The target is a DUF6881 domain-containing protein from Bradyrhizobium.

Target sequence: MTELPPSPSLGPPHSYFHAVWHAAREDEPVEWYDELDVEGYSIRCVRKYRDGRLEAHSYQSENWRDVMPEGPFPPTEDIDRNPEFSARDISKTEFEIPWSQANRSSTEPQSSGG

Starting minibinder: RPRRYPRLRRALKQAKREGAELEFDPDANAYTIEAPSQRIRFYVLPSSPDGEAELVAYNPFLPGTVLLSDVRRWLAEQ

Predicted starting complex, target first:
Amino acid sequence: MTELPPSPSLGPPHSYFHAVWHAAREDEPVEWYDELDVEGYSIRCVRKYRDGRLEAHSYQSENWRDVMPEGPFPPTEDIDRNPEFSARDISKTEFEIPWSQANRSSTEPQSSGG
Amino acid sequence: RPRRYPRLRRALKQAKREGAELEFDPDANAYTIEAPSQRIRFYVLPSSPDGEAELVAYNPFLPGTVLLSDVRRWLAEQ
Repeated sequence: MTELPPSPSLGPPHSYFHAVWHAAREDEPVEWYDELDVEGYSIRCVRKYRDGRLEAHSYQSENWRDVMPEGPFPPTEDIDRNPEFSARDISKTEFEIPWSQANRSSTEPQSSGG
Repeated sequence: RPRRYPRLRRALKQAKREGAELEFDPDANAYTIEAPSQRIRFYVLPSSPDGEAELVAYNPFLPGTVLLSDVRRWLAEQ
């Protein structure tokens, strides 16, 4: 594998949001979690699908060009104003929960009967 | 930092090849381009004080915000 193409210039983590997309179709993520820099560019993200599957992505992923947002997100309140979405700011701790879950799922399925 | 939007621009080019044009959908408060293989929405954001929409588009991409003037220019480039 050749070196990854240059990623966008990103600042350090600044904020986190969680959104629910009420109009998501069956193959589309129903929930979004993003770690953003001060300009609104996504640094890490988790997408949750209707069946509960989680996908975690970052610029460390080989396929980042296919999965990472291409532009900055607007302020969370602007997303929340559209009735197709509900969006809120969250803490880093709240982001780390789905992030850790997604990375555990990609390594090994959860099948403990719980 | 230049955001080139390669996935969005490819989708727009394909929609243009299929004969679609950018239309305002008042029910969604969004500009849409709808073609057999591509359906893209650009939601109008209140943070566009000069009359240009800043948009959140999802399917097939999550590009975040983009200027409507850039979208129109890319469509005109064929």

All structures and binding changes here came from a computer model assessing predicted interfaces, and none was measured.

With the starting design as the baseline, the predicted binding outcome for the first mutant, R3N/Y5A/R41S, was a large loss. The binder's loop residue Tyr5 had rested against target Glu70 and Gly71, whereas alanine only brushed Glu70. On binder strand 3, serine gave up the salt bridge from Arg41 to target Glu84, and Asn3 lost a faint contact with target Tyr41. The missing ring and salt bridge were both plausible causes, but their effects could not be separated.

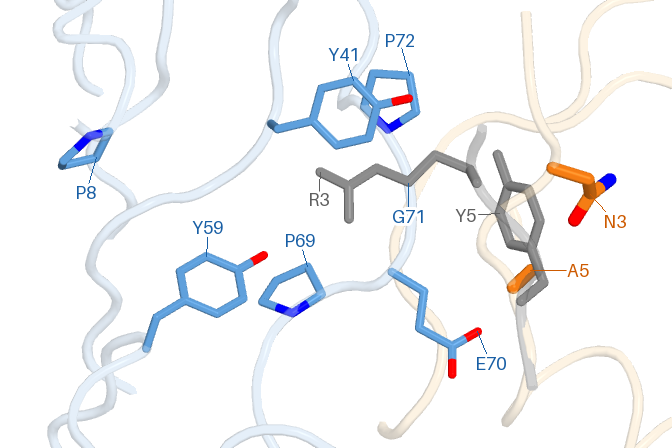
Y5A and R3N near target Tyr41, Glu70 and Gly71, with old side chains in gray, new ones in orange and target residues in blue. These views use one predicted model apiece and draw its polar contacts as dashes; the text counts only contacts that most of the models share.

For R7E/P46A/L62Q, predicted affinity was compromised. Arg7, in the binder's first helix, had hydrogen-bonded to the backbone of target Arg65, Asp66 and Met68. Glutamate could not donate those bonds and placed a negative charge beside Asp66. Ala46 also lost proline's loop contacts with target Asp78 and Arg81. On strand 5, Gln62 gained a backbone hydrogen bond with target Glu70, but apparently too little to offset the rest.

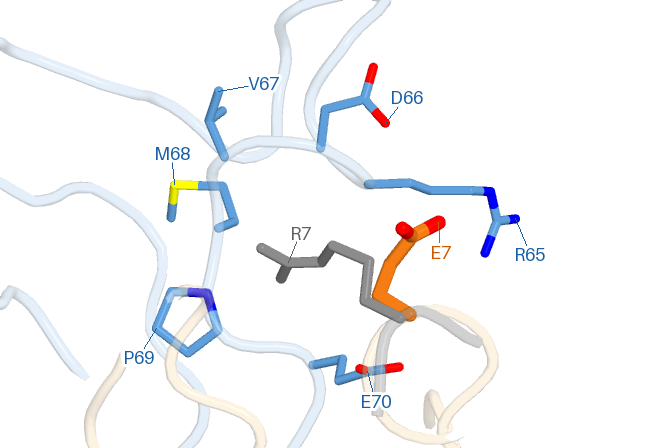
R7E beside target Arg65, Asp66, Met68 and Glu70.

Should the binder carry Y58R, its affinity was expected to fall sharply. Tyr58, on strand 4, had lain against target Trp21 and Trp32, and a charged arginine is probably a poor partner for that aromatic surface. The model could not place this mutant reliably, so its new contacts were unknown.

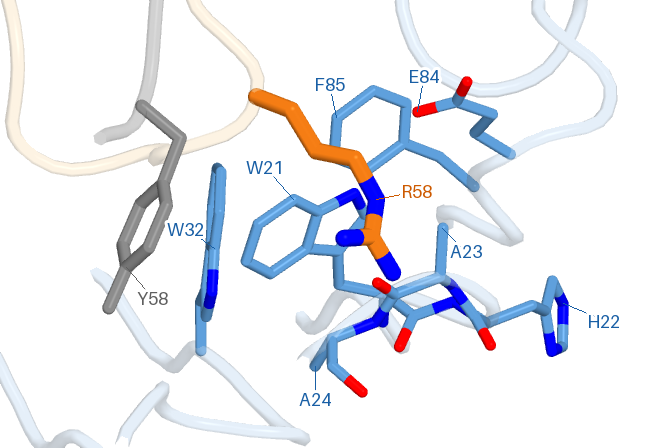
Y58R laid onto the earlier design's pose, near target Trp21 and Trp32.

The computed outcome for Y43K, relative to the baseline, was a loss. Tyr43, on binder strand 3, had nestled against target Asn82, Glu84 and Phe85 and hydrogen-bonded to Glu84. Lysine formed a salt bridge with Glu84 but let go of the other neighbours, and the binder moved on the target. A complementary charge seemed a poor trade for the ring's broad surface.

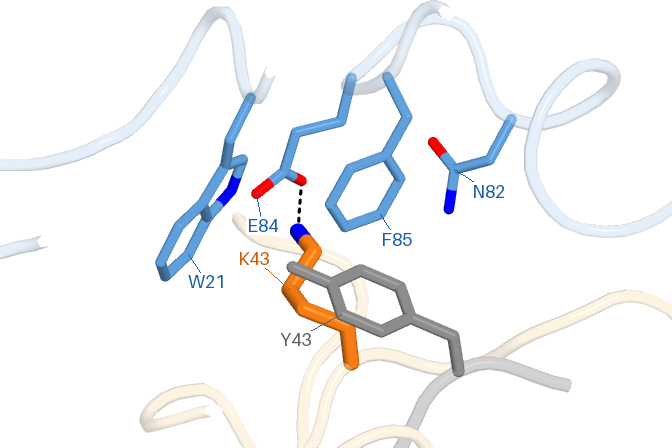
Y43K beside target Trp21, Asn82, Glu84 and Phe85.

Modelled affinity for Y43H was severely compromised. Histidine kept a ring at this position, but a smaller and more polar one, which may have been ill suited to lie against target Phe85. No dependable binding geometry emerged to check that explanation.

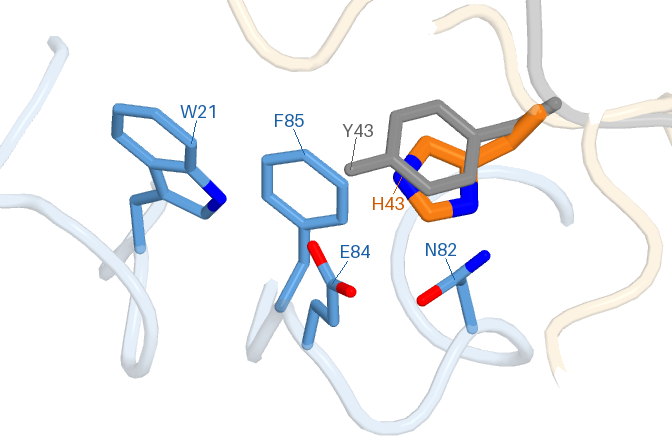
Y43H laid onto the earlier design's pose, near target Trp21, Glu84 and Phe85.

With P63Y in the binder, affinity was predicted to rise. Pro63, on strand 5, had only grazed target Glu70 and Gly71. Tyr63 made a backbone-to-backbone hydrogen bond with Gly71, and binder Ala28 gained a bond from its backbone to target Asn82. Proline lacks an amide hydrogen and restricts the chain, so removing it may have mattered more than adding a ring. This mutant became the baseline.

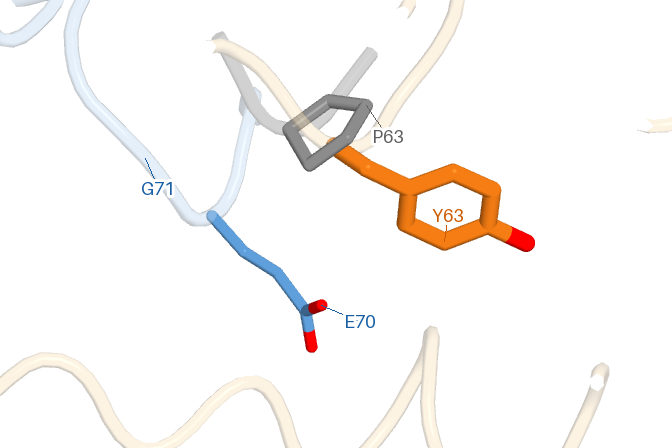
P63Y next to target Glu70 and Gly71.

Against that baseline, the predicted result of P60D was a loss. Pro60, in the binder loop before strand 5, had sat against target Trp21, Trp32 and Phe85. Aspartate abandoned those hydrophobic contacts and ended up near target Asp27 and Glu28, which probably repelled it in this setting.

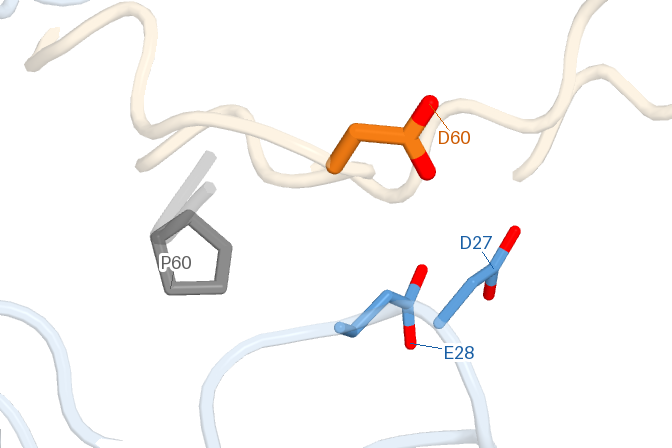
P60D near target Asp27 and Glu28, with the old binder laid onto the new pose.

Computed affinity for T65S was essentially unaltered. At this strand 5 position, both residues touched target Pro72 and hydrogen-bonded to its backbone through their own backbone and side chain. Serine retains threonine's hydroxyl, so the methyl group appeared dispensable. The baseline kept Thr65.

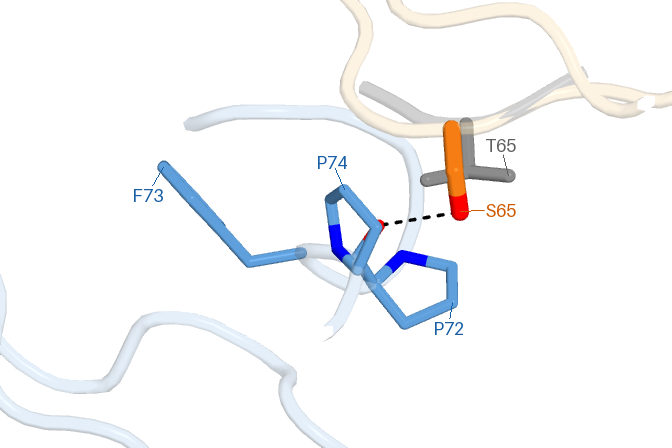
T65S alongside target Pro72, Phe73 and Pro74.

If the binder carried R1G, its affinity was expected to hold about steady. In the baseline, the N-terminal Arg1 only skimmed target Pro8, and glycine made no lasting contact. There was apparently little to lose, and the swap was not kept.

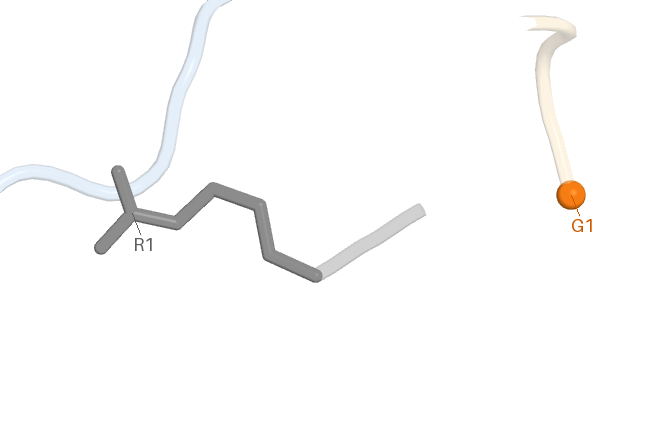
R1G, with the old binder laid onto the new pose and no target residue near enough to draw.

The modelled outcome for Y43M was a loss against the baseline, where Tyr43 hydrogen-bonded to target Trp21 and Glu84. Methionine lacked those bonds but lay against Ile79, Asn82 and Phe85. Binder Tyr58 picked up contacts with Trp21 and Glu84, while the links from binder Ala28 to target Asn82 and binder Pro46 to target Arg81 disappeared. A flexible hydrophobic chain did not seem to replace a large, flat ring.

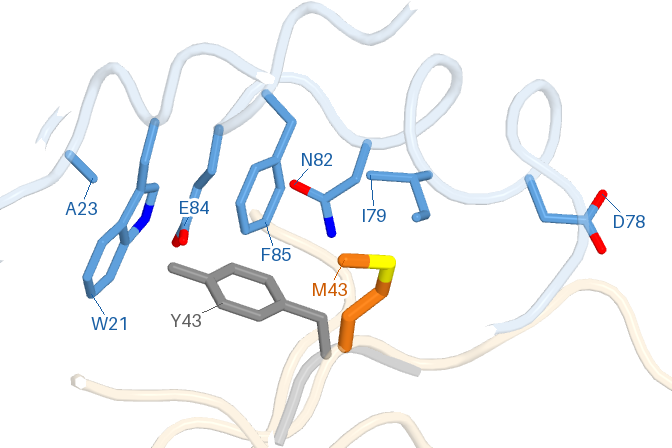
Y43M among target Trp21, Ile79, Asn82, Glu84 and Phe85.

Predicted affinity for R3L was much the same as the baseline's. In the binder's N-terminal loop, Arg3 had leaned on target Pro72, while leucine just reached Glu70. Neither contact seemed important, and Arg3 stayed.

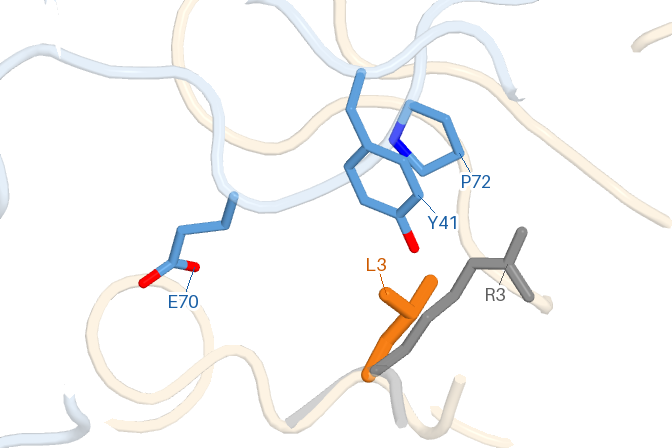
R3L near target Tyr41, Glu70 and Pro72.

Were the binder to carry R1F/R39E/Y63F, its affinity was predicted to fall. Phe1 gained contact with target Pro8 and Tyr41. On strand 3, Arg39 had paired with target Glu28 despite lying close to target Arg25. Glu39 paired with Arg25 instead, while binder Glu34 lost its own salt bridge to that arginine. Phe63 no longer made the backbone bond to target Gly71. Any of these losses could have contributed, and no swap could be singled out.

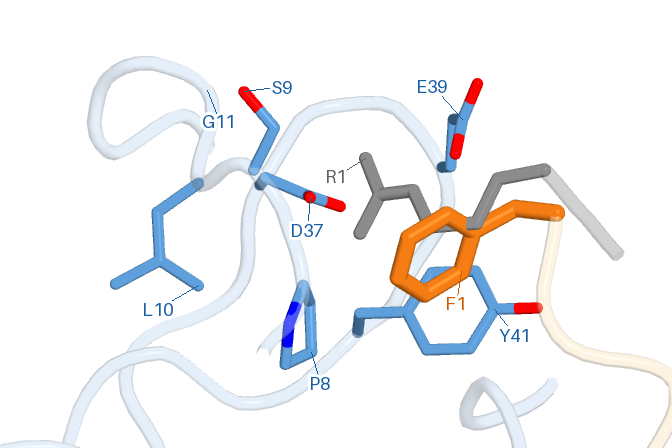
R1F near target Pro8, Glu39 and Tyr41.

Compared with the baseline, F61L was predicted to be a wash. Phe61, on strand 5, had rested on target Pro29, whereas leucine made only glancing contact with target Arg47, Asp66 and Val67. The ring seemed to add little in this arrangement, though Phe61 was retained.

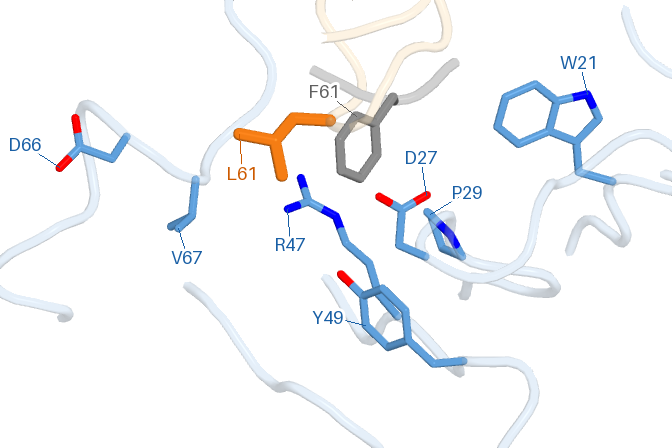
F61L near target Pro29, Arg47, Asp66 and Val67.

For N59G/P60D/Y63D, modelled affinity was improved. In the binder loop, Asn59 had made no stable contact, and Gly59 lightly touched target Trp21, Glu28 and Pro29. Asp60 now lay against target Arg47 and Tyr49, bonding to Arg47 through its backbone. Asp63 kept the backbone bond with target Gly71 and added a hydrogen bond to the backbone of Glu70, despite their matching charges. Binder Leu62 also reached target Phe85, and binder Ser47 bonded to target Asp78.

P60D alone had lowered predicted affinity, so its effect seemed to depend on its neighbours. Glycine's flexibility may have let the loop bring the aspartate to a positive partner, but that contribution was not isolated. All three swaps entered the baseline.

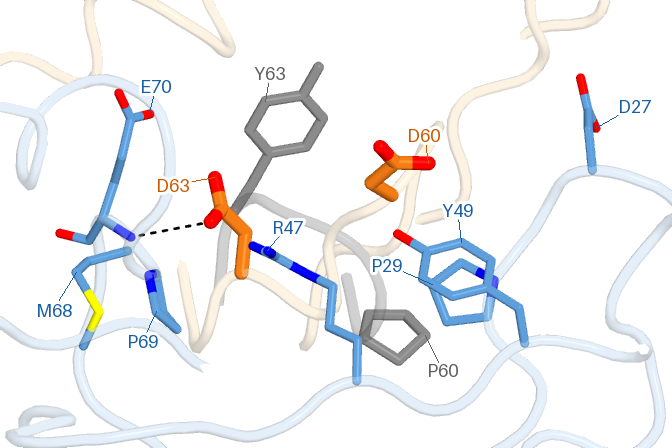
P60D and Y63D near target Arg47, Tyr49, Pro69 and Glu70, with the old binder laid onto the new pose.

Should the binder carry G64S, a steep fall in affinity was expected. Gly64, on strand 5, had sat in light contact with target Pro69 and Gly71 through Phe73. Serine pressed against this loop and hydrogen-bonded to the backbone of Gly71 and Pro72. However, binder Asp60 lost its bond to target Arg47, Leu62 left Phe85, and Asp63 lost its backbone pairing with Gly71. Even a small side chain seemed enough to disturb the strand's fit.

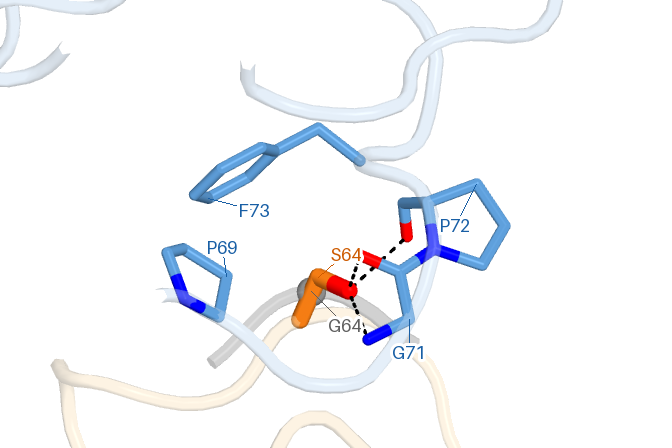
G64S against target Pro69, Gly71, Pro72 and Phe73.

The computed outcome for L55K was a large loss from the baseline. Leu55, on strand 4, had fitted against target Phe73, Ile79 and Phe85. Lysine held none of them, probably because burying its charge there would be costly. The binder shifted, breaking the bonds from its Tyr43 to target Trp21 and its Ser47 to target Asp78, and bringing its Asp60 near target Glu28.

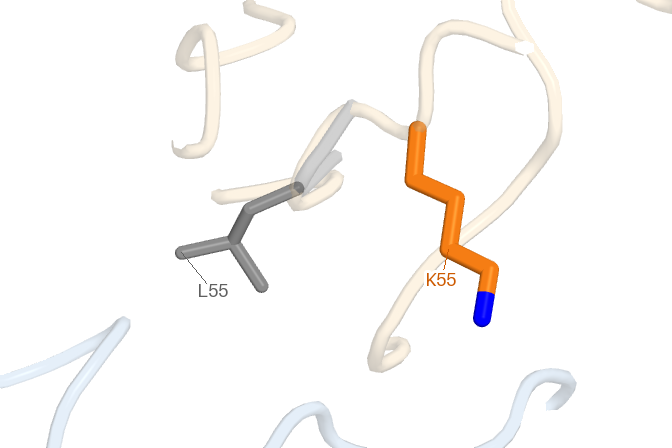
L55K, with the old binder laid onto the new pose and no target residue within drawing range.

Predicted affinity for E54V was improved. Neither residue at this strand 4 position held a steady contact with the target, so direct contacts did not explain the gain. Elsewhere, binder Ser47 added a backbone bond to target Asp78, and binder Asp63 paired its backbone with that of target Glu70. Valine favors strands and may have steadied this one. The swap joined the baseline.

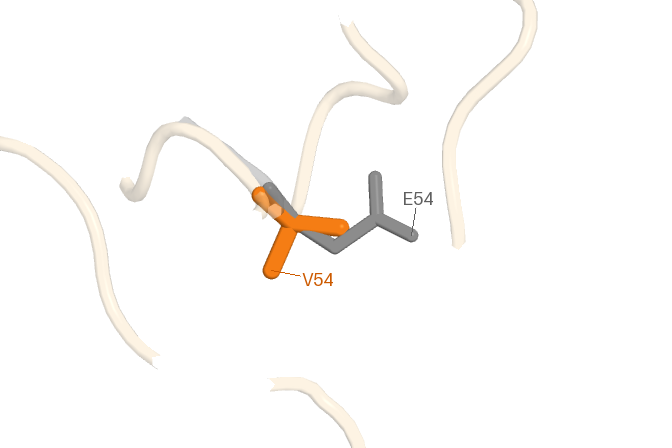
E54V, with no target residue close enough to be shown.

With Y43F in the binder, affinity was expected to hold roughly steady. Phenylalanine lost the hydrogen bonds to target Trp21 and Glu84 but lay against both, as well as Asn82 and Phe85, while binder Leu55 slipped off Phe85. Beside the predicted losses for lysine, histidine and methionine, this suggested that the large hydrophobic ring mattered more than the hydroxyl. Tyr43 was kept.

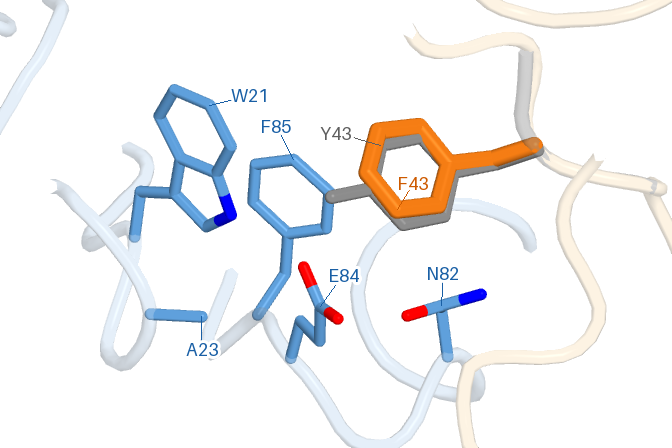
Y43F among target Trp21, Asn82, Glu84 and Phe85.

The best design overall carried E54V/N59G/P60D/Y63D. It was predicted to bind far better than the start, with a confidently modelled interface.

Final sequence: RPRRYPRLRRALKQAKREGAELEFDPDANAYTIEAPSQRIRFYVLPSSPDGEAVLVAYGDFLDGTVLLSDVRRWLAEQ

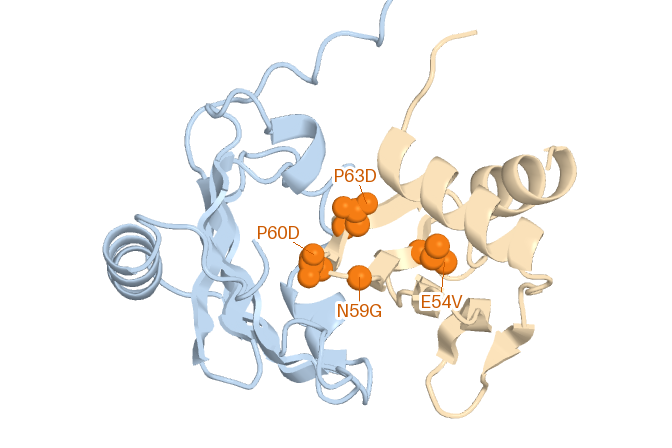
The final complex, with the target in pale blue, the binder in pale orange and side chains that differ from the start as orange spheres.

For this target, the predictions favored hydrophobic cover for the surface formed by Trp21, Trp32, Phe73, Ile79 and Phe85. That meant tyrosine or phenylalanine at binder position 43 and leucine at 55, with Leu62 alongside and tyrosine preferred to arginine at 58. They also favored a binder strand paired closely with the backbone of target Glu70 through Pro72, with a non-proline residue at 63, glycine at 64 and a small hydroxyl-bearing residue at 65. Valine at 54 seemed to help indirectly, and aspartate at 60 was favored only together with Gly59 and Asp63.

Around this core, the predictions supported keeping binder Tyr5 by target Glu70, Arg7 by the backbone of Arg65, Asp66 and Met68, Arg39 by Glu28, Arg41 by Glu84, and Pro46 by Asp78 and Arg81, although these were changed only in combination. Binder positions 1, 3 and 61 tolerated the single swaps tried. The predictions disfavored charged or small polar groups on the hydrophobic surface, an acid facing target Asp27 and Glu28, and added bulk at binder position 64, even when it brought new hydrogen bonds.